# Side-chain choices for a minibinder against a cotton leucine-rich repeat protein

The target is a Gossypium leucine-rich repeat-containing N-terminal plant-type domain-containing protein, possibly just one domain of it: MPGEIGNLTELQYLSLFKNSLNGTIPPQVSNLQKLSVGTIFDLETIELHENLLEGKIPSSLGQLKKLNRLDLHSNRLNSTIPPELGSCINLTFVALALNNLSGELPLSLSQLTKIIELGLSDDFFPSLSNLEALQLFYNNLSGTIPLEIGNMKSLKSLNISTNNFHGEFPDTISNLTILNAFSMFTNRFSGKIP

The starting 93-residue minibinder: ESELERAKRLFRRYRGMSPEELEELFEELKEEFEEAKKSGDKKEAKELLKEVEMLYNFLNFAVANEKNEEEYLELMKRANEFIKEMREYIESL

Modelled complex:
Amino acid sequence: MPGEIGNLTELQYLSLFKNSLNGTIPPQVSNLQKLSVGTIFDLETIELHENLLEGKIPSSLGQLKKLNRLDLHSNRLNSTIPPELGSCINLTFVALALNNLSGELPLSLSQLTKIIELGLSDDFFPSLSNLEALQLFYNNLSGTIPLEIGNMKSLKSLNISTNNFHGEFPDTISNLTILNAFSMFTNRFSGKIP
Amino acid sequence: ESELERAKRLFRRYRGMSPEELEELFEELKEEFEEAKKSGDKKEAKELLKEVEMLYNFLNFAVANEKNEEEYLELMKRANEFIKEMREYIESL
């Protein structure tokens, strides 16, 4: 994908799925938040799934504050899930399944963010409080699942199957009261299933 | 072809199927697994498990993406129960 895609600053929807796109996802995709005179247009949808894309998921995607849908499944993406995605607070759908992603699930996706304002009491906001679907199956993700997963109150669908996660799955999953599609099979989890 | 590329092809196949076609496929996979059990074909039993696991993964994905989620949820629940049965058999070998 050429970096010149970032010059389309009025773009709200980037949908190039089911092609033979190769190379990397350019960091310049984040330039699609550039304002035109008198208006601000932010990229809302990225659908690049079912291509031959390789390399990293750009950390610069965290700059896309209006991004609500990120679908990168079925590519050859590697390295980690960038913690900067936790800054995309409008995300409702994330699919990174069927890649070569590694490392841990970023705490920033579920961590409560403290907001400090003059004269106000402490308030906490979950990073991806609007996220309804998180599809991470069939990667090489590892580590443990953080207790903070229970903060993602909008989750309806969570799939972390076919990875290398270990440890006990946190009891806080029971806090996700509208979760109706959940999968964690083919990992290295131990202990009780909540 | 790598394991990942095979997994992607299987996922793409399921995405192209209707809920009714997926249910028919699930019943076919159950029959094939029973045949693998009868013949003692451990390799085939393990391959069938991978197919049903990918079917489950697609169904979970479809619940998030599709309007008719209830049909996907019901089949997903049945697939999950069958996966437990398949794993118990394979581990007993």

The site spans target strands and neighboring loops. Binder helix 1 lies against target E50, H73, L98 and Y138, helix 3 crosses from target F185 to F93, and helix 4 meets the edge around target A181.

All structures and effects here are computational predictions, and none is confirmed by experiment. Each variant is built on the current lead and compared with it.

## Helices 1 and 3 across the site

The first variant combines E3L, A7K, E53T and F61M. Binder E3 and A7 touch target Y138, E53 hydrogen-bonds to target T186, and F61 rests against target H73, F93 and Q135. Predicted affinity decreases. The hydrogen bonds from positions 3 and 53 disappear and M61 misses target F93; any of these losses could contribute.

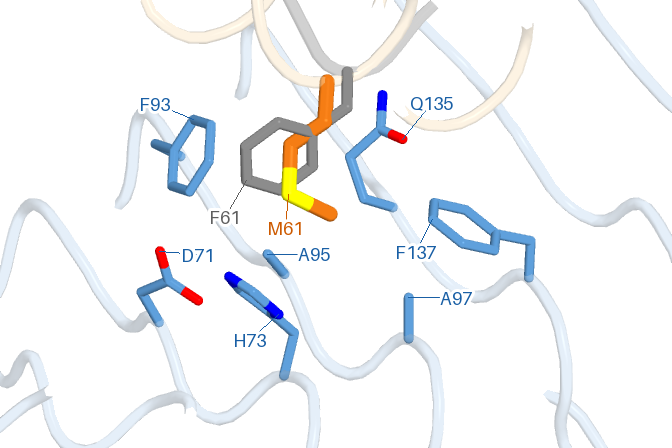
F61M, with the old side chain gray, the new one orange and target residues including H73, F93 and F137 blue. In every panel, a dashed line is a polar contact in that particular model; the description keeps to bonds found in a majority of the models.

M54I alters a helix 3 methionine that leans on target Y138. Predicted binding is essentially unchanged, so the starting design stays. I54 makes no lasting contact, suggesting that this interaction is dispensable.

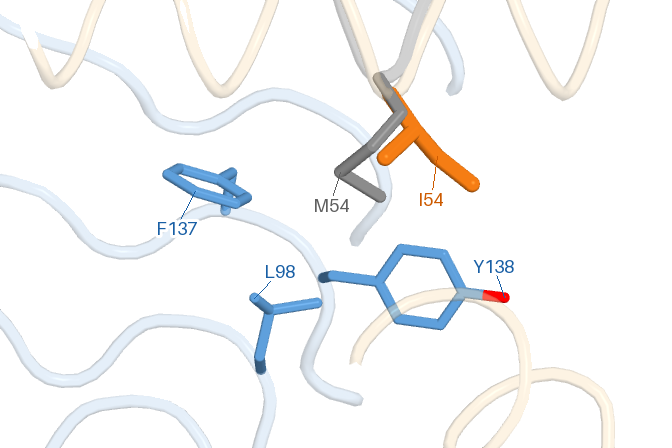
M54I beside target L98, F137 and Y138.

Next come N57W, F61S, V63T and R87L. Binder N57 and R87 hydrogen-bond to target N159 and T186 respectively, F61 covers target H73 and F93, and V63 touches target A181. The set is computed to be strongly unfavorable. The binder cannot be placed reliably, so there are no contacts to explain why.

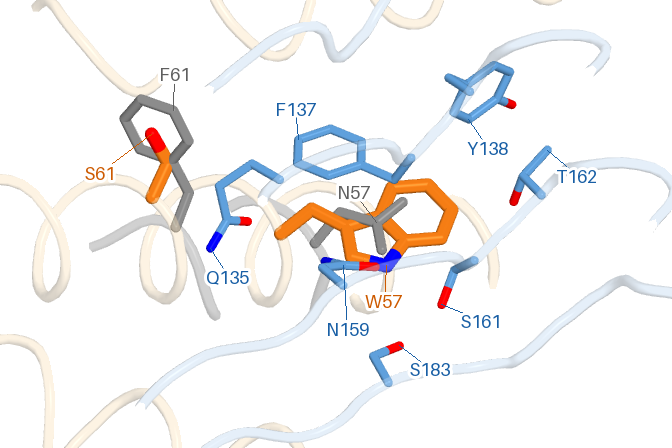
N57W and F61S with target Q135, F137 and N159.

R15D and F61Y replace an arginine that pairs with target E50 and hydrogen-bonds to target H49 and H73, along with the ring on target H73 and F93. This variant is predicted to bind better and becomes the current lead. D15 forms a salt bridge with target K18, though it sits near the like-charged target E50. Y61 retains ring packing and adds hydrogen bonds to target D71 and H73. Tyrosine plausibly suits this partly polar patch, but the two substitutions are not tested separately.

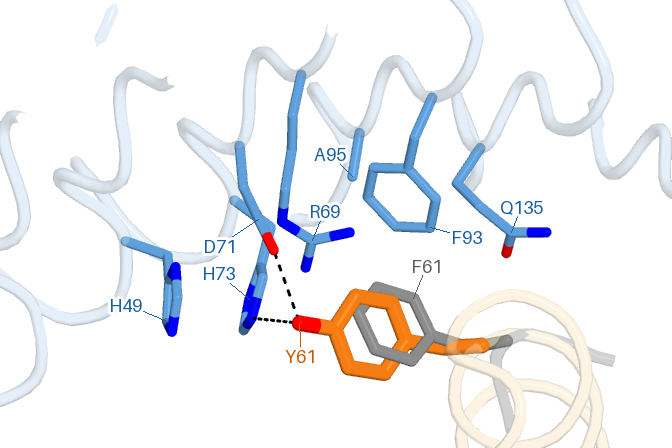
F61Y among target D71, H73, F93 and A95.

E85K reverses a helix 4 charge that has no persistent target partner. The computed effect is neutral, and the substitution is dropped. K85 also stays clear of the target, which probably explains the indifference.

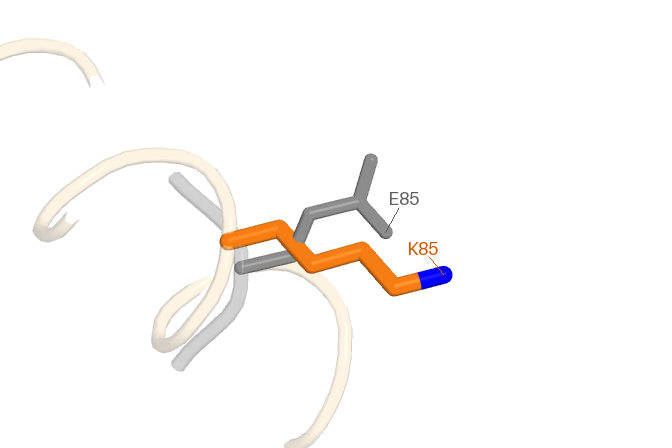
E85K, with no target residue near enough to draw.

E3D, L4W, F11L and Y61Q arrive together. Binder E3 and L4 contact target Y138, F11 lies against target H73, L98 and F137, and Y61 bonds to target D71 and H73. Predicted affinity falls sharply. L11 reaches only target L98, while Q61 loses both hydrogen bonds and the contact with target F93. Removing two well-seated rings is a likely cause.

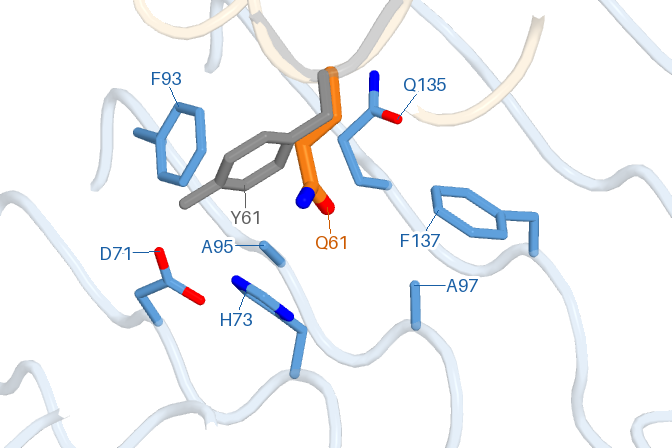
Y61Q near target D71, H73, F93 and Q135.

## Helix 3 and the surface around target F185

In the variant with E53M, N57D, A64E and E69D, the original E53 and N57 hydrogen-bond to target T186 and N159 respectively, A64 grazes the area around target F93, and E69 has no steady partner. The combination is predicted to destabilize the complex. M53 loses its hydrogen bond, and E64 comes close to target E132. That loss and possible charge repulsion may outweigh the bond D57 adds to target S161.

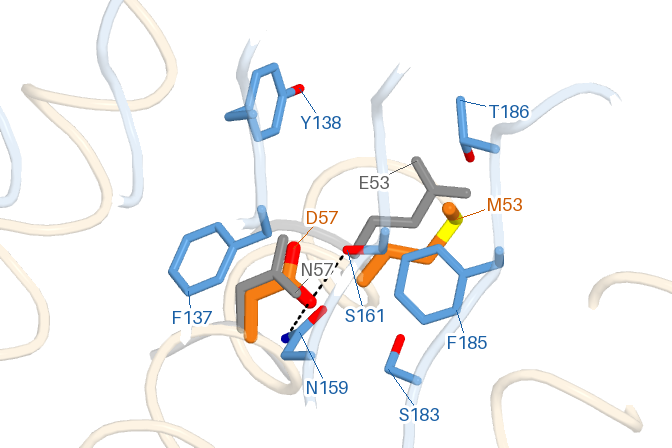
N57D and E53M with target N159, S161, F185 and T186.

Y56D alone replaces a ring lying on target S183 and F185. Predicted affinity increases, and D56 joins the current lead. The aspartate hydrogen-bonds to target S183 and still touches F185, while binder N60 gains contacts with target A181 and the backbone of target L158. A smaller side chain may let helix 3 settle more snugly.

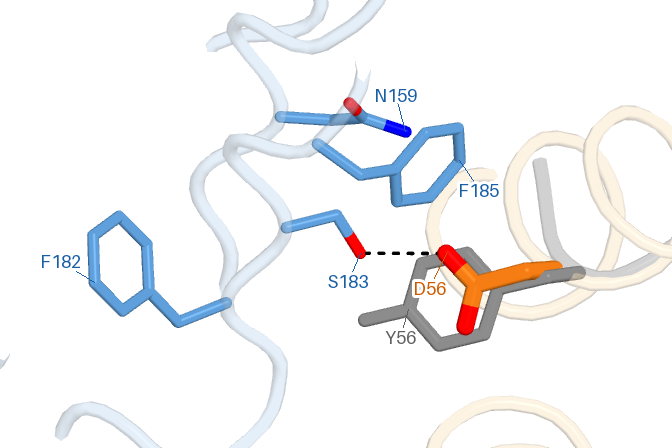
Y56D beside target S183 and F185.

F11T, D56W, N65D and R87L change the ring on target H73, L98 and F137, plus residues bonded to target S183, R69 and T186 respectively. The result is predicted to bind much worse. T11 retains only target L98, and W56 and L87 lose their positions' hydrogen bonds. D65 forms a salt bridge with target R69, apparently too little to offset those losses and the renewed bulk at 56.

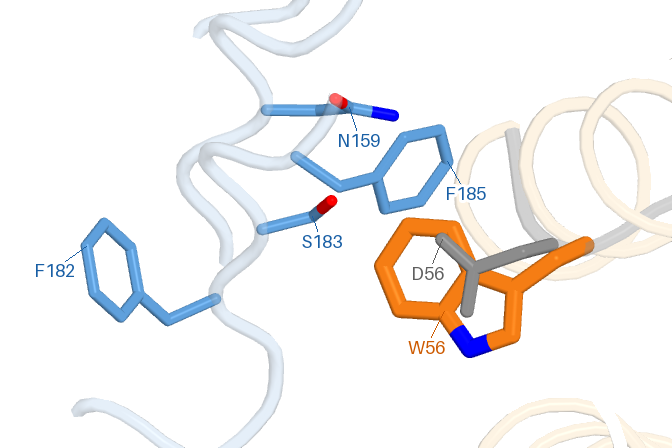
D56W against target F182, S183 and F185.

## The flanking helices and their helix 3 neighbors

Another variant carries K8M, F11Y, N65M and M76I. Binder K8 bonds to the backbone of target N75, F11 sits on target H73, L98 and F137, N65 bonds to target R69, and M76 touches target A181. This is computed to be unfavorable. Y11 keeps the same neighbors, but both new methionines pack without hydrogen bonds and I76 loses contact. The polar contacts may be worth more than packing alone.

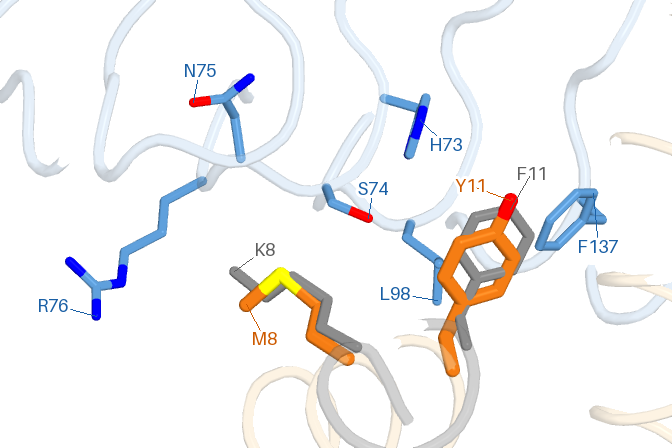
K8M and F11Y with target H73, N75, L98 and F137.

D15T, D56G, L73V and R87S affect the salt bridge to target K18, the bonds to target S183 and T186, and packing against target N180 and A181. Predicted affinity holds about level, and the current lead stays. The salt bridge and both bonds vanish, while binder N80 picks up target S183. Tolerance of glycine suggests that shedding bulk at 56 matters more than having a carboxylate there.

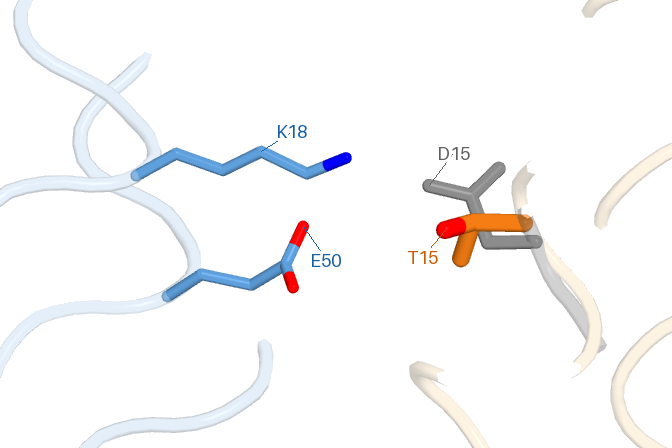
D15T near target K18 and E50.

D15T reappears with E3D, L4D and N57Q. Beforehand, D15 pairs with target K18, E3 bonds through its backbone to target Y138, L4 nestles against target L98, N99 and Y138, and N57 bonds to target N159 and S161. Predicted affinity decreases. D4 trades its packing for a hydrogen bond to target Y138, and the longer Q57 bonds to target S161 and T162. Lost hydrophobic contact or the missing bond to target N159 could be responsible.

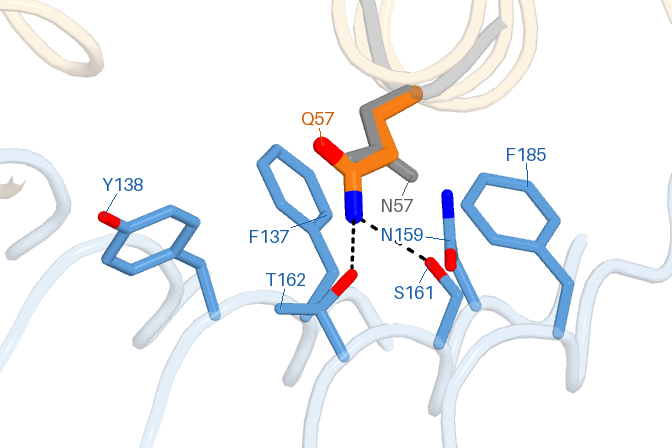
N57Q among target N159, S161 and T162.

D56T and N80D change the aspartate bonded to target S183 and an asparagine that only brushes target F182 and S183. There is no appreciable predicted change, and neither is kept. T56 touches target F185 without the hydrogen bond, again consistent with small size being enough.

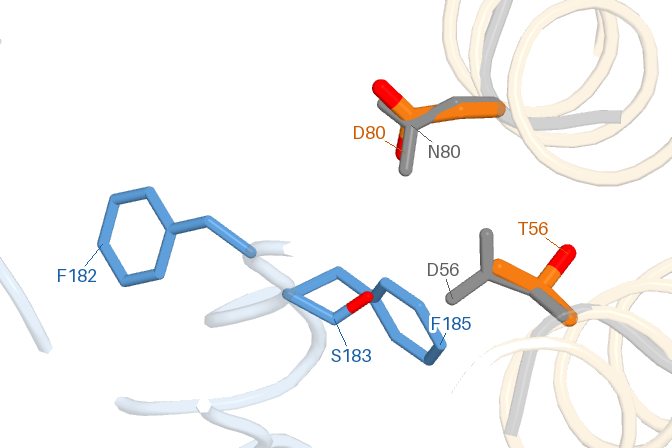
D56T and N80D with target F182, S183 and F185.

## Helices 3 and 4, from target D71 to T186

E53K, Y61W, E66A and E69I come next. Binder E53 contacts target F185 and T186, Y61 bonds to target D71 and H73, and E66 and E69 contribute little or no contact. The variant is predicted to bind worse. K53 keeps its partners, whereas W61 retains only target Q135, and binder R87 loses its bond to target T186. The larger indole probably fits poorly where tyrosine sits.

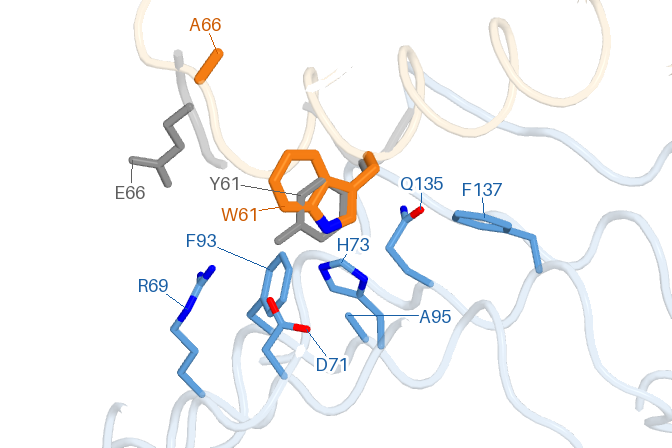
Y61W and E66A with target D71, H73, F93 and Q135.

G16K, N57S, M76Q and R87Q alter a glycine without steady contacts, an asparagine bonded to target N159 and S161, a methionine on target A181 and an arginine bonded to target T186. Together they are predicted to stabilize the complex, and all four enter the current lead. S57 and Q87 preserve those hydrogen bonds, and K16 has no partner. Q76 keeps its packing and adds a bond to target S183, a plausible gain that no variant isolates.

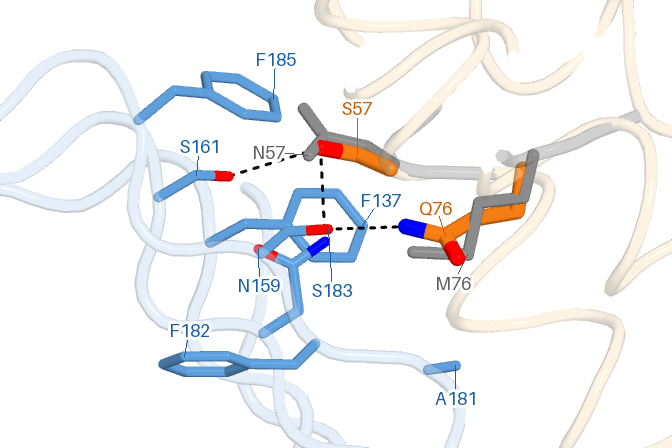
N57S and M76Q near target N159, S161, A181 and S183.

E3I, E53M, Y61L and E69P replace residues bonded to target Y138, T186, D71 and H73, plus a glutamate skimming target N180. Predicted affinity drops steeply. L61 still touches target H73, F93 and Q135, but the hydrogen bonds from positions 3, 53 and 61 are gone. Proline may also disturb helix 4.

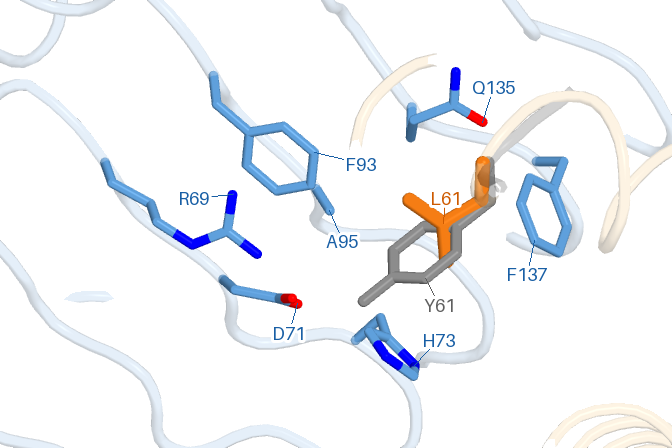
Y61L among target D71, H73, F93 and Q135.

## The whole interface

The best design carries R15D, G16K, Y56D, N57S, F61Y, M76Q and R87Q, and is predicted to bind far better than the start: ESELERAKRLFRRYDKMSPEELEELFEELKEEFEEAKKSGDKKEAKELLKEVEMLDSFLNYAVANEKNEEEYLELQKRANEFIKEMQEYIESL

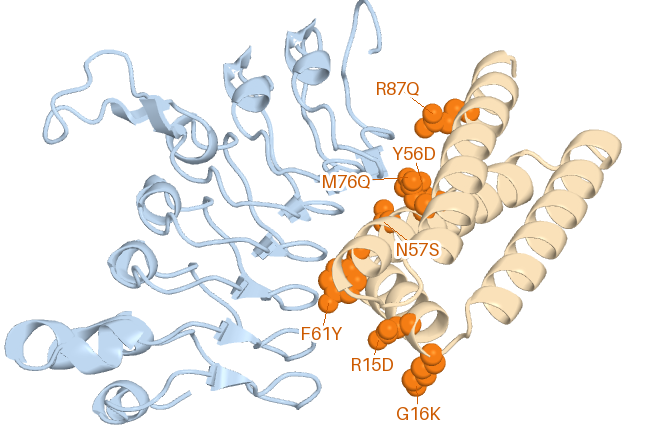
The final complex, with the target pale blue, the binder pale orange and side chains that differ from the start as orange spheres.

The predictions favor tyrosine at binder position 61, where it packs against target F93 and hydrogen-bonds to target D71 and H73. On helix 1, they favor an aromatic residue at 11 and leucine at 4, covering the patch around target L98. Most of this evidence comes from combined substitutions, so individual preferences remain inferences.

The cleanest lesson is binder position 56, where aspartate is predicted to bind better than tyrosine, and glycine and threonine appear comparable to aspartate. Nearby, the favored pattern is polar: a short side chain at 57 reaching target N159 and S161, N60 bonding across the target strands, glutamine at 76 reaching target S183, and a residue at 53 that can bond to target T186. Binder positions 15, 54, 85 and 87 look more forgiving.

The predictions argue against bulky rings at 56, small residues at 11, replacing Y61, and exchanging hydrogen-bonding side chains at 8, 53 or 65 for purely hydrophobic ones.